User: Which surface of the manganese transport regulator from Aerococcaceae does this 87-residue minibinder cover?

Target sequence: MKKSQSQEDYLKFIHEAGHGQYVSNKEIATGLNVAPPSVSEMITKLAQEGLVAYKPYSGAMLTPQGQKLAIELVRKHEIWEYFLEHKLGYTKTEVHELAELLEHATSTDLANRLAAYIQYPEG

Starting binder: HHPTKKEKKEEAAEAAEAGLLEILRQHIKGKLTLKEFSKKLDEAEPIVEKVGDIAVMKLFGIVKLILAVDSGDIKQAPKELLKVLAL

In silico complex, binder last:
Amino acid sequence: MKKSQSQEDYLKFIHEAGHGQYVSNKEIATGLNVAPPSVSEMITKLAQEGLVAYKPYSGAMLTPQGQKLAIELVRKHEIWEYFLEHKLGYTKTEVHELAELLEHATSTDLANRLAAYIQYPEG
Amino acid sequence: HHPTKKEKKEEAAEAAEAGLLEILRQHIKGKLTLKEFSKKLDEAEPIVEKVGDIAVMKLFGIVKLILAVDSGDIKQAPKELLKVLAL
Repeated sequence: MKKSQSQEDYLKFIHEAGHGQYVSNKEIATGLNVAPPSVSEMITKLAQEGLVAYKPYSGAMLTPQGQKLAIELVRKHEIWEYFLEHKLGYTKTEVHELAELLEHATSTDLANRLAAYIQYPEG
Repeated sequence: HHPTKKEKKEEAAEAAEAGLLEILRQHIKGKLTLKEFSKKLDEAEPIVEKVGDIAVMKLFGIVKLILAVDSGDIKQAPKELLKVLAL
């Protein structure tokens, strides 16, 4: 199942910023550099899809389904950073932004094969 | 029900994706020489283009990037990366 880049960016941000707790809409807007009305609209959509739970005055928290997707995105990001640095020679300052874009193009099956290719340690 | 135009396109994209992932698997397992890997990707290219699915095109570009890396083609590998990022 493919989610939009914007949806995936929200899920990953909420995962990383929330540490299993609610993240306020203000935090999301600041962290993703998007307008507050856009945050409200996206949180409503993600909640309708069962990926976040919204609580007035507290913000959004990932559901178990949302958390599973976010964890996989973090994994894809980390695999790509390793590949970019170790196979293509990009610096650590260069790899983060590139990996952010590439993770959205990467299915779980592709990520598994890429991880095998680079001999990335998997748990 | 007859499959819609959208459903037929999705089926072709899934088949192309599966084929590309199999080529990559064979390469990673050491079952293809670089020449064989390159030839399989050349054969896949018109199919990928005909399917026209963005996700399949990105996957194709990533597999081409891996070929460029393993071929030691230091000028081609960044070009393949940029192609993926532009899609």

Model: It covers a mostly helical surface between target residues W80 and Y117, where leucines and aromatic rings lie beside charged side chains. Binder helix 1 rests against the target's L110, R113 and Y117. Helix 3 stretches across target residues including W80, F83, L88 and L110, and helix 4 meets the target's L84, Y90, L101 and L102. All the structures and binding effects here come from computation, and none is measured.

User: What happens when the starting binder takes the changes L21I and L81A?

Model: The pair is predicted to bind worse. Originally, L21 in binder helix 1 lies against the target's L110 and R113, with a backbone hydrogen bond to R113, while L81 in helix 4 meets the target's L84, Y90 and L102. The variant has no reliable pose, and this step cannot divide the loss between the changes. Neither is kept.

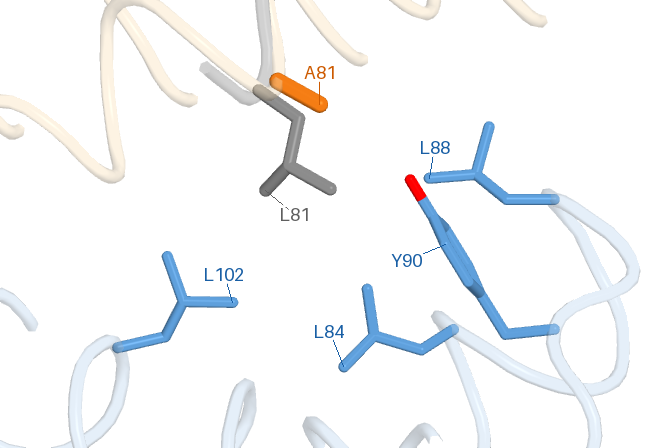
L81A is overlaid on the earlier pose, with the old side chain gray, the new one orange, and target residues L84, L88, Y90 and L102 blue. Only one of the repeated predictions is pictured each time, with dashes for its possible hydrogen bonds; the text follows the consensus of the predictions, so the two can differ.

User: What about L59W with V69Y?

Model: Predicted binding is about the same, though the binder sits differently. In helix 3, position 59 leaves the target's L110 for Y90, L98 and L102, with the tryptophan hydrogen bonding to Y90. Position 69 moves from the target's K87 to L110 and R113. The larger rings find other partners without a clear advantage, so the start remains the best design so far.

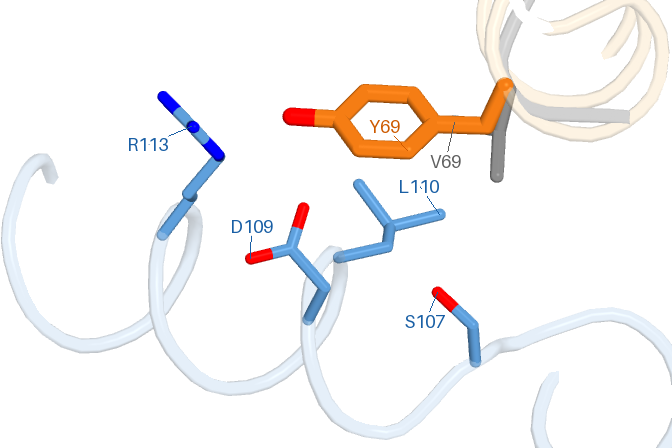
V69Y appears near target S107, D109, L110 and R113, with the old binder laid onto the new pose.

User: And L81A alone?

Model: That is a predicted loss, and it is dropped. The leucine reaches the target's L84, Y90 and L102, whereas the alanine variant cannot be placed with confidence. A methyl group is probably too short to fill that hydrophobic patch.

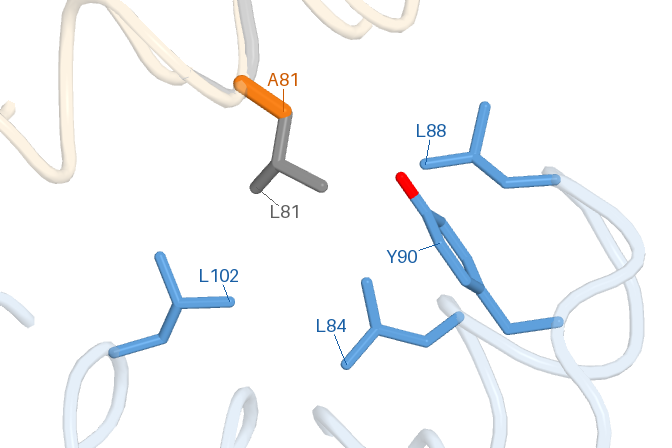
L81A is laid onto the earlier pose beside target L84, L88, Y90 and L102.

User: How does L65K fare?

Model: The calculation disfavors it. L65 in binder helix 3 nestles against the target's F83 and L88. No dependable pose emerges with lysine, but burying a charge against those nonpolar side chains would plausibly be costly. Leucine stays.

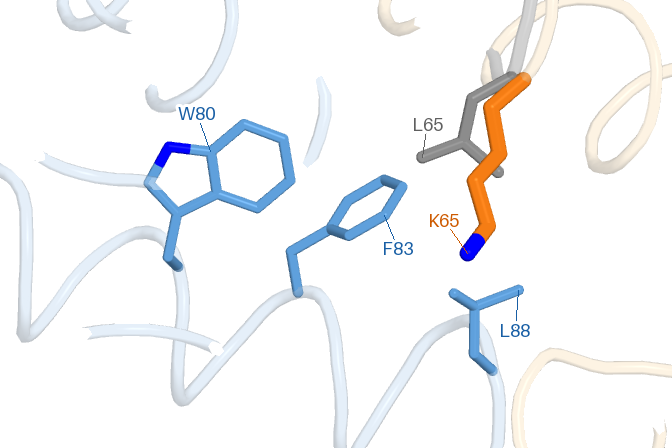
L65K is laid onto the earlier pose beside target W80, F83 and L88.

User: What do R25E and I28V do together?

Model: They bring a large predicted gain. In binder helix 1, R25 holds a positive charge close to the target's positive R113, and glutamate replaces that pairing with a salt bridge. Binder I28 touches the target's R113 and Y117, while the smaller valine keeps only Y117. Relief of repulsion, an easier fit at 28, or both could be responsible, since neither change is isolated. Both enter the best design so far.

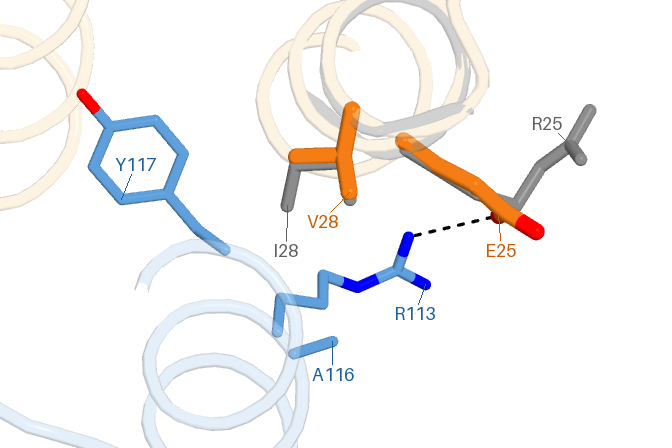
I28V and R25E are shown with target R113, A116 and Y117.

User: On that design, what does V69I do?

Model: It is predicted to bind far worse. V69 in binder helix 3 now rests on the target's K87 and L88, and the isoleucine variant has no trustworthy placement. Space may be tight in this pose, which would fit the earlier tyrosine appearing in a different arrangement. Valine is retained.

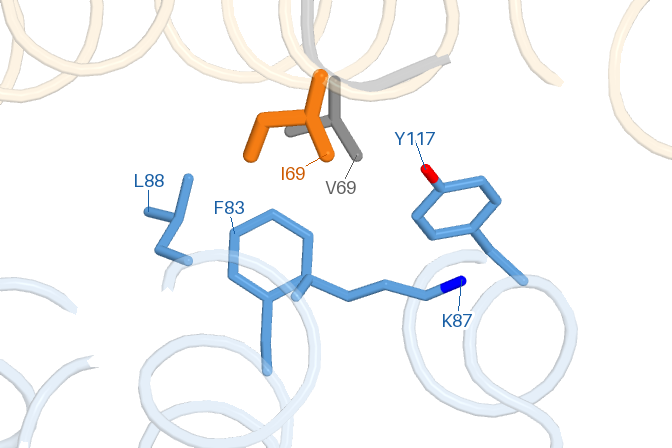
V69I is overlaid on the earlier pose near target F83, K87, L88 and Y117.

User: How about F60L?

Model: The prediction is essentially unchanged. Although position 60 belongs to binder helix 3, neither phenylalanine nor leucine there touches the target consistently. The change is not carried forward.

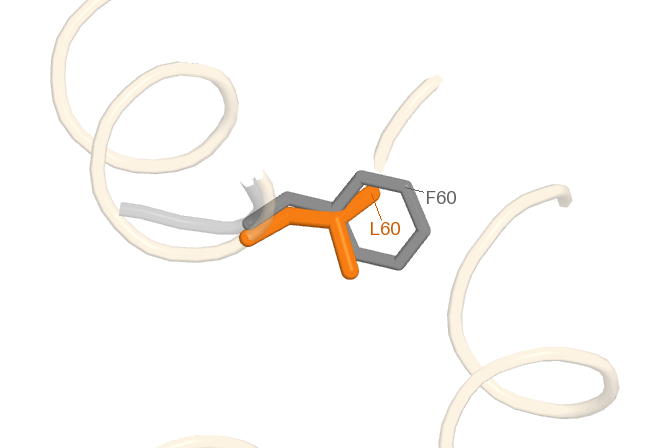
F60L is shown with no target residue close enough to be drawn.

User: What comes of L85M?

Model: It is expected to reduce affinity sharply. L85 in binder helix 4 sits against the target's L101 and L102, and with methionine the pose becomes uncertain. Both side chains are hydrophobic, so leucine's branched shape may suit this spot better than a flexible, unbranched chain. L85 stays.

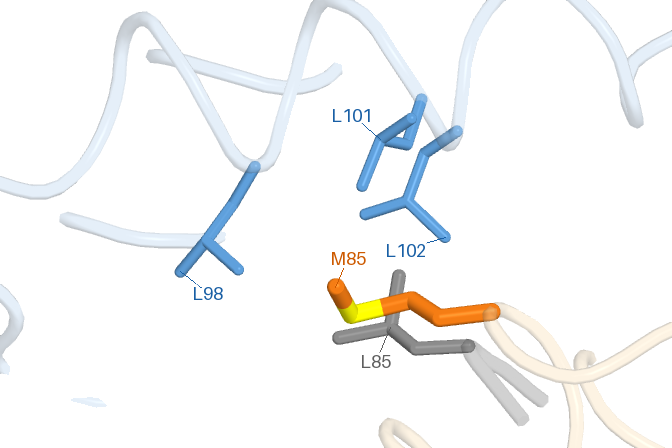
L85M is shown beside target L98, L101 and L102.

User: And L21Y?

Model: The calculation strongly disfavors it. In the best design so far, L21 contacts the target's D109, L110 and R113 and makes its backbone hydrogen bond to R113. The tyrosine variant yields no convincing pose. Its ring may be too bulky for helix 1 to settle there, and it is set aside.

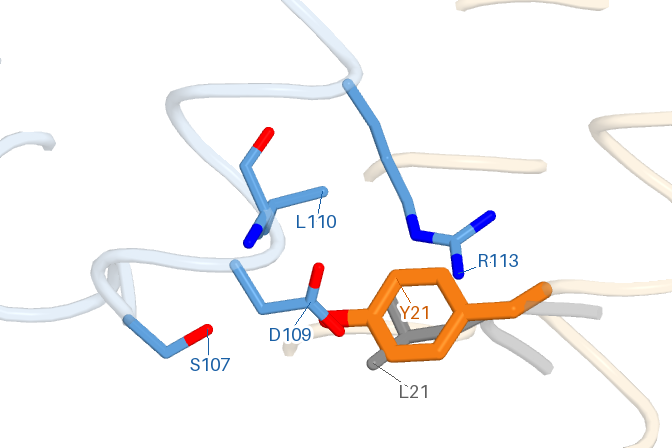
L21Y is shown among target S107, D109, L110 and R113.

User: What does L82F do?

Model: This variant is predicted to bind better. Leucine at this helix 4 position makes no lasting contact with the target, but phenylalanine reaches the target's L98. The ring probably extends the hydrophobic contact made by the binder's nearby L81 and L85. F82 joins the best design so far.

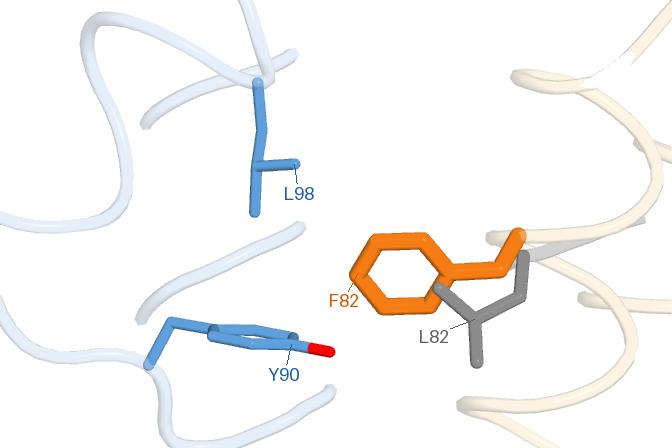
L82F is shown with target Y90 and L98.

User: How does K58L compare with that?

Model: It gives a large predicted loss. Lysine and leucine at this helix 3 position both lie against the target's A105, so the contacts do not explain the result. Lysine is kept.

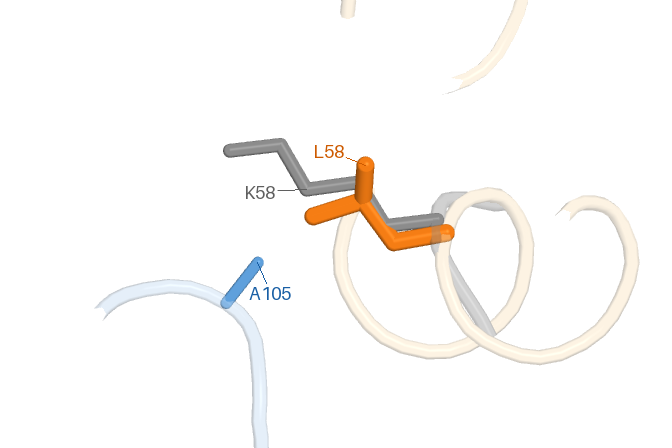
K58L is shown next to target A105.

User: What about E25D?

Model: Expected affinity stays about level. Aspartate is shorter than glutamate, yet it still touches the target's R113 and forms the salt bridge. Either length seems acceptable, and the binder keeps E25.

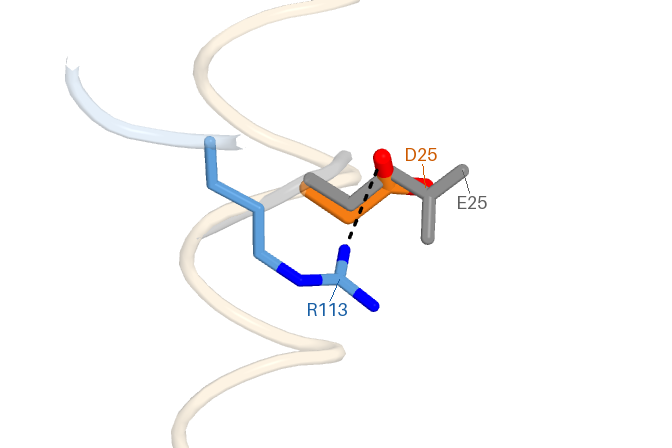
E25D is shown with target R113.

User: What happens with L65Q and A77F?

Model: Together they are predicted to bind far worse. Beforehand, binder L65 covers the target's F83 and L88, while A77 in helix 4 only grazes that same L88. The variant's contacts are too uncertain to describe. A polar glutamine may suit the patch poorly, as lysine seems to, or the new ring may crowd it. This step cannot tell which, and both changes are dropped.

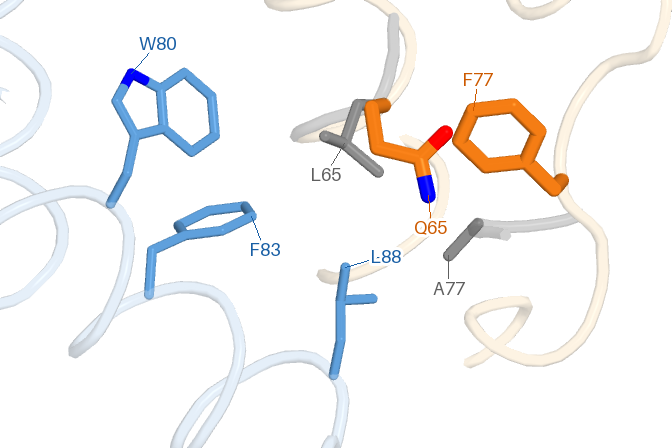
L65Q and A77F are laid onto the earlier pose near target W80, F83 and L88.

User: And L81K?

Model: A large predicted loss follows. The binder gives up the leucine that meets the target's L84, Y90 and L102, and no reliable pose remains. Taken with alanine, this suggests that the site needs both bulk and nonpolar character, since lysine is long but charged. Leucine stays.

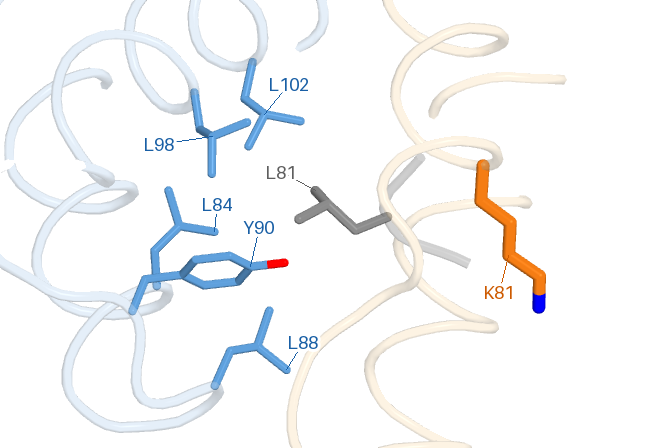
L81K is overlaid on the earlier pose among target L84, L88, Y90, L98 and L102.

User: What is the result of P78R?

Model: It is favored by the calculation. Proline in binder helix 4 just brushes the target's Y90. Arginine lies against that ring and hydrogen bonds to the backbone of the target's L88 and G89, plausibly anchoring the binder where a target helix gives way to a loop. Elsewhere, binder I74 gains contact with target L88, while binder L21, V69 and L81 lose touch with target D109, L88 and L84, respectively. R78 becomes part of the best design so far.

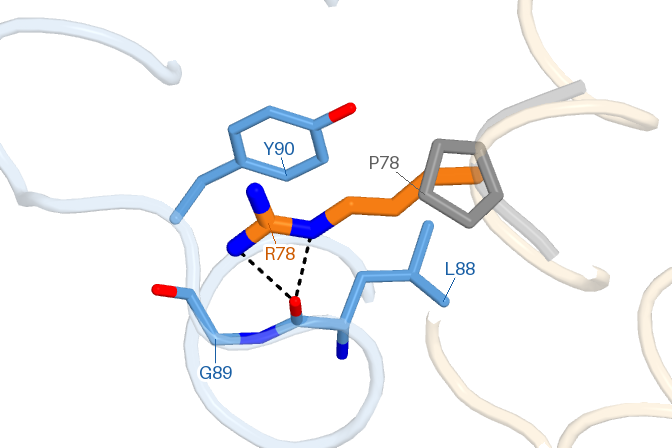
P78R is shown with target L88, G89 and Y90.

User: How do E25K and L65M fare together?

Model: They leave predicted binding about where it is. Lysine trades the salt bridge for a like charge near the target's R113, and methionine keeps contact with target F83 but not L88. Binder L21 also loses its packing and hydrogen bond with target R113 while regaining D109. The contacts do not explain the even result. Methionine might compensate, or the charge at 25 may matter less than it appears, which cautions against crediting the earlier gain to R25E alone. Neither change is adopted.

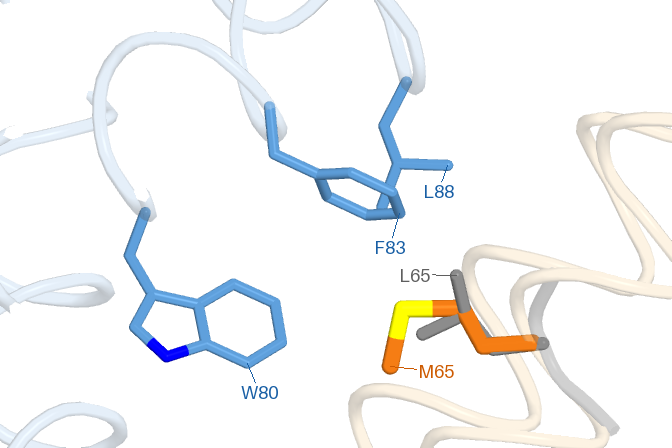
L65M is shown beside target W80, F83 and L88.

User: What about L21I with E43K?

Model: The combination is expected to reduce affinity. Isoleucine touches the target's D109, L110 and R113 but lacks leucine's backbone hydrogen bond to R113. Position 43 in binder helix 2 has no stable target contact either way, and binder L81 regains target L84. The missing hydrogen bond is a possible cause, though the previous step loses it without a net penalty, and E43K cannot be excluded. Both changes are left out.

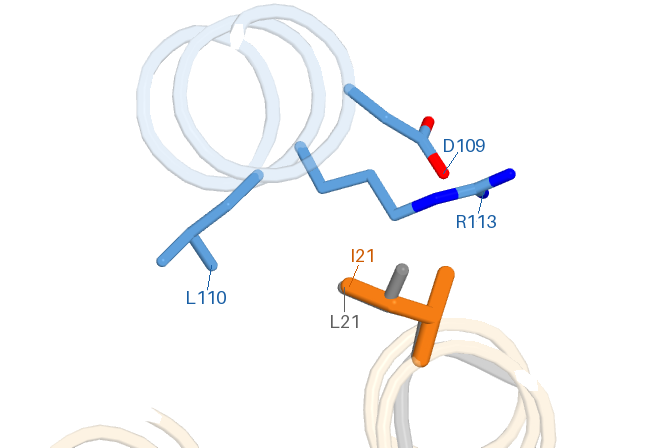
L21I is shown with target D109, L110 and R113.

User: Which design is best overall?

Model: It is the one carrying R25E, I28V, P78R and L82F. It is predicted to bind far better than the start, and its interface is modelled with confidence.

Final binder: HHPTKKEKKEEAAEAAEAGLLEILEQHVKGKLTLKEFSKKLDEAEPIVEKVGDIAVMKLFGIVKLILAVDSGDIKQARKELFKVLAL

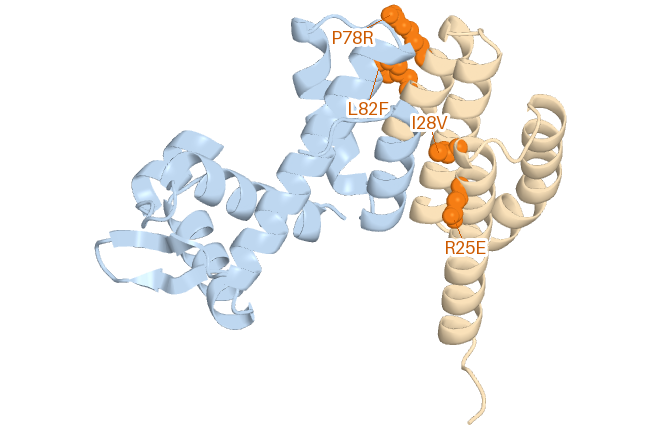
The whole final complex shows the target in pale blue and the binder in pale orange, with side chains that differ from the start as orange spheres.

User: So what does this target want from a binder?

Model: The predictions favor a closely fitted hydrophobic face. That means binder leucines at 65 against target F83 and L88, at 81 against target Y90 and L102, and at 85 against target L101 and L102, with phenylalanine at 82 reaching target L98. Leucine also suits binder position 21, beside target L110 and R113, and valine suits 69, beside target K87. The binder's L59, I62, I66 and I74 complete this face and its D70 hydrogen bonds to target Y117, though none of these is tested alone.

Around that face, the calculation favors arginine at binder position 78, where it reaches the backbone of target L88 and G89. It also favors valine at 28 together with an acidic residue at 25 facing target R113, although the salt bridge is not shown to be essential.

The predictions argue against shrinking binder position 81, placing lysine at 65 or 81, enlarging 21 to tyrosine, or replacing K58 with leucine. Even the mild-looking V69I and L85M bring large predicted losses, so side-chain shape appears to matter here alongside hydrophobicity.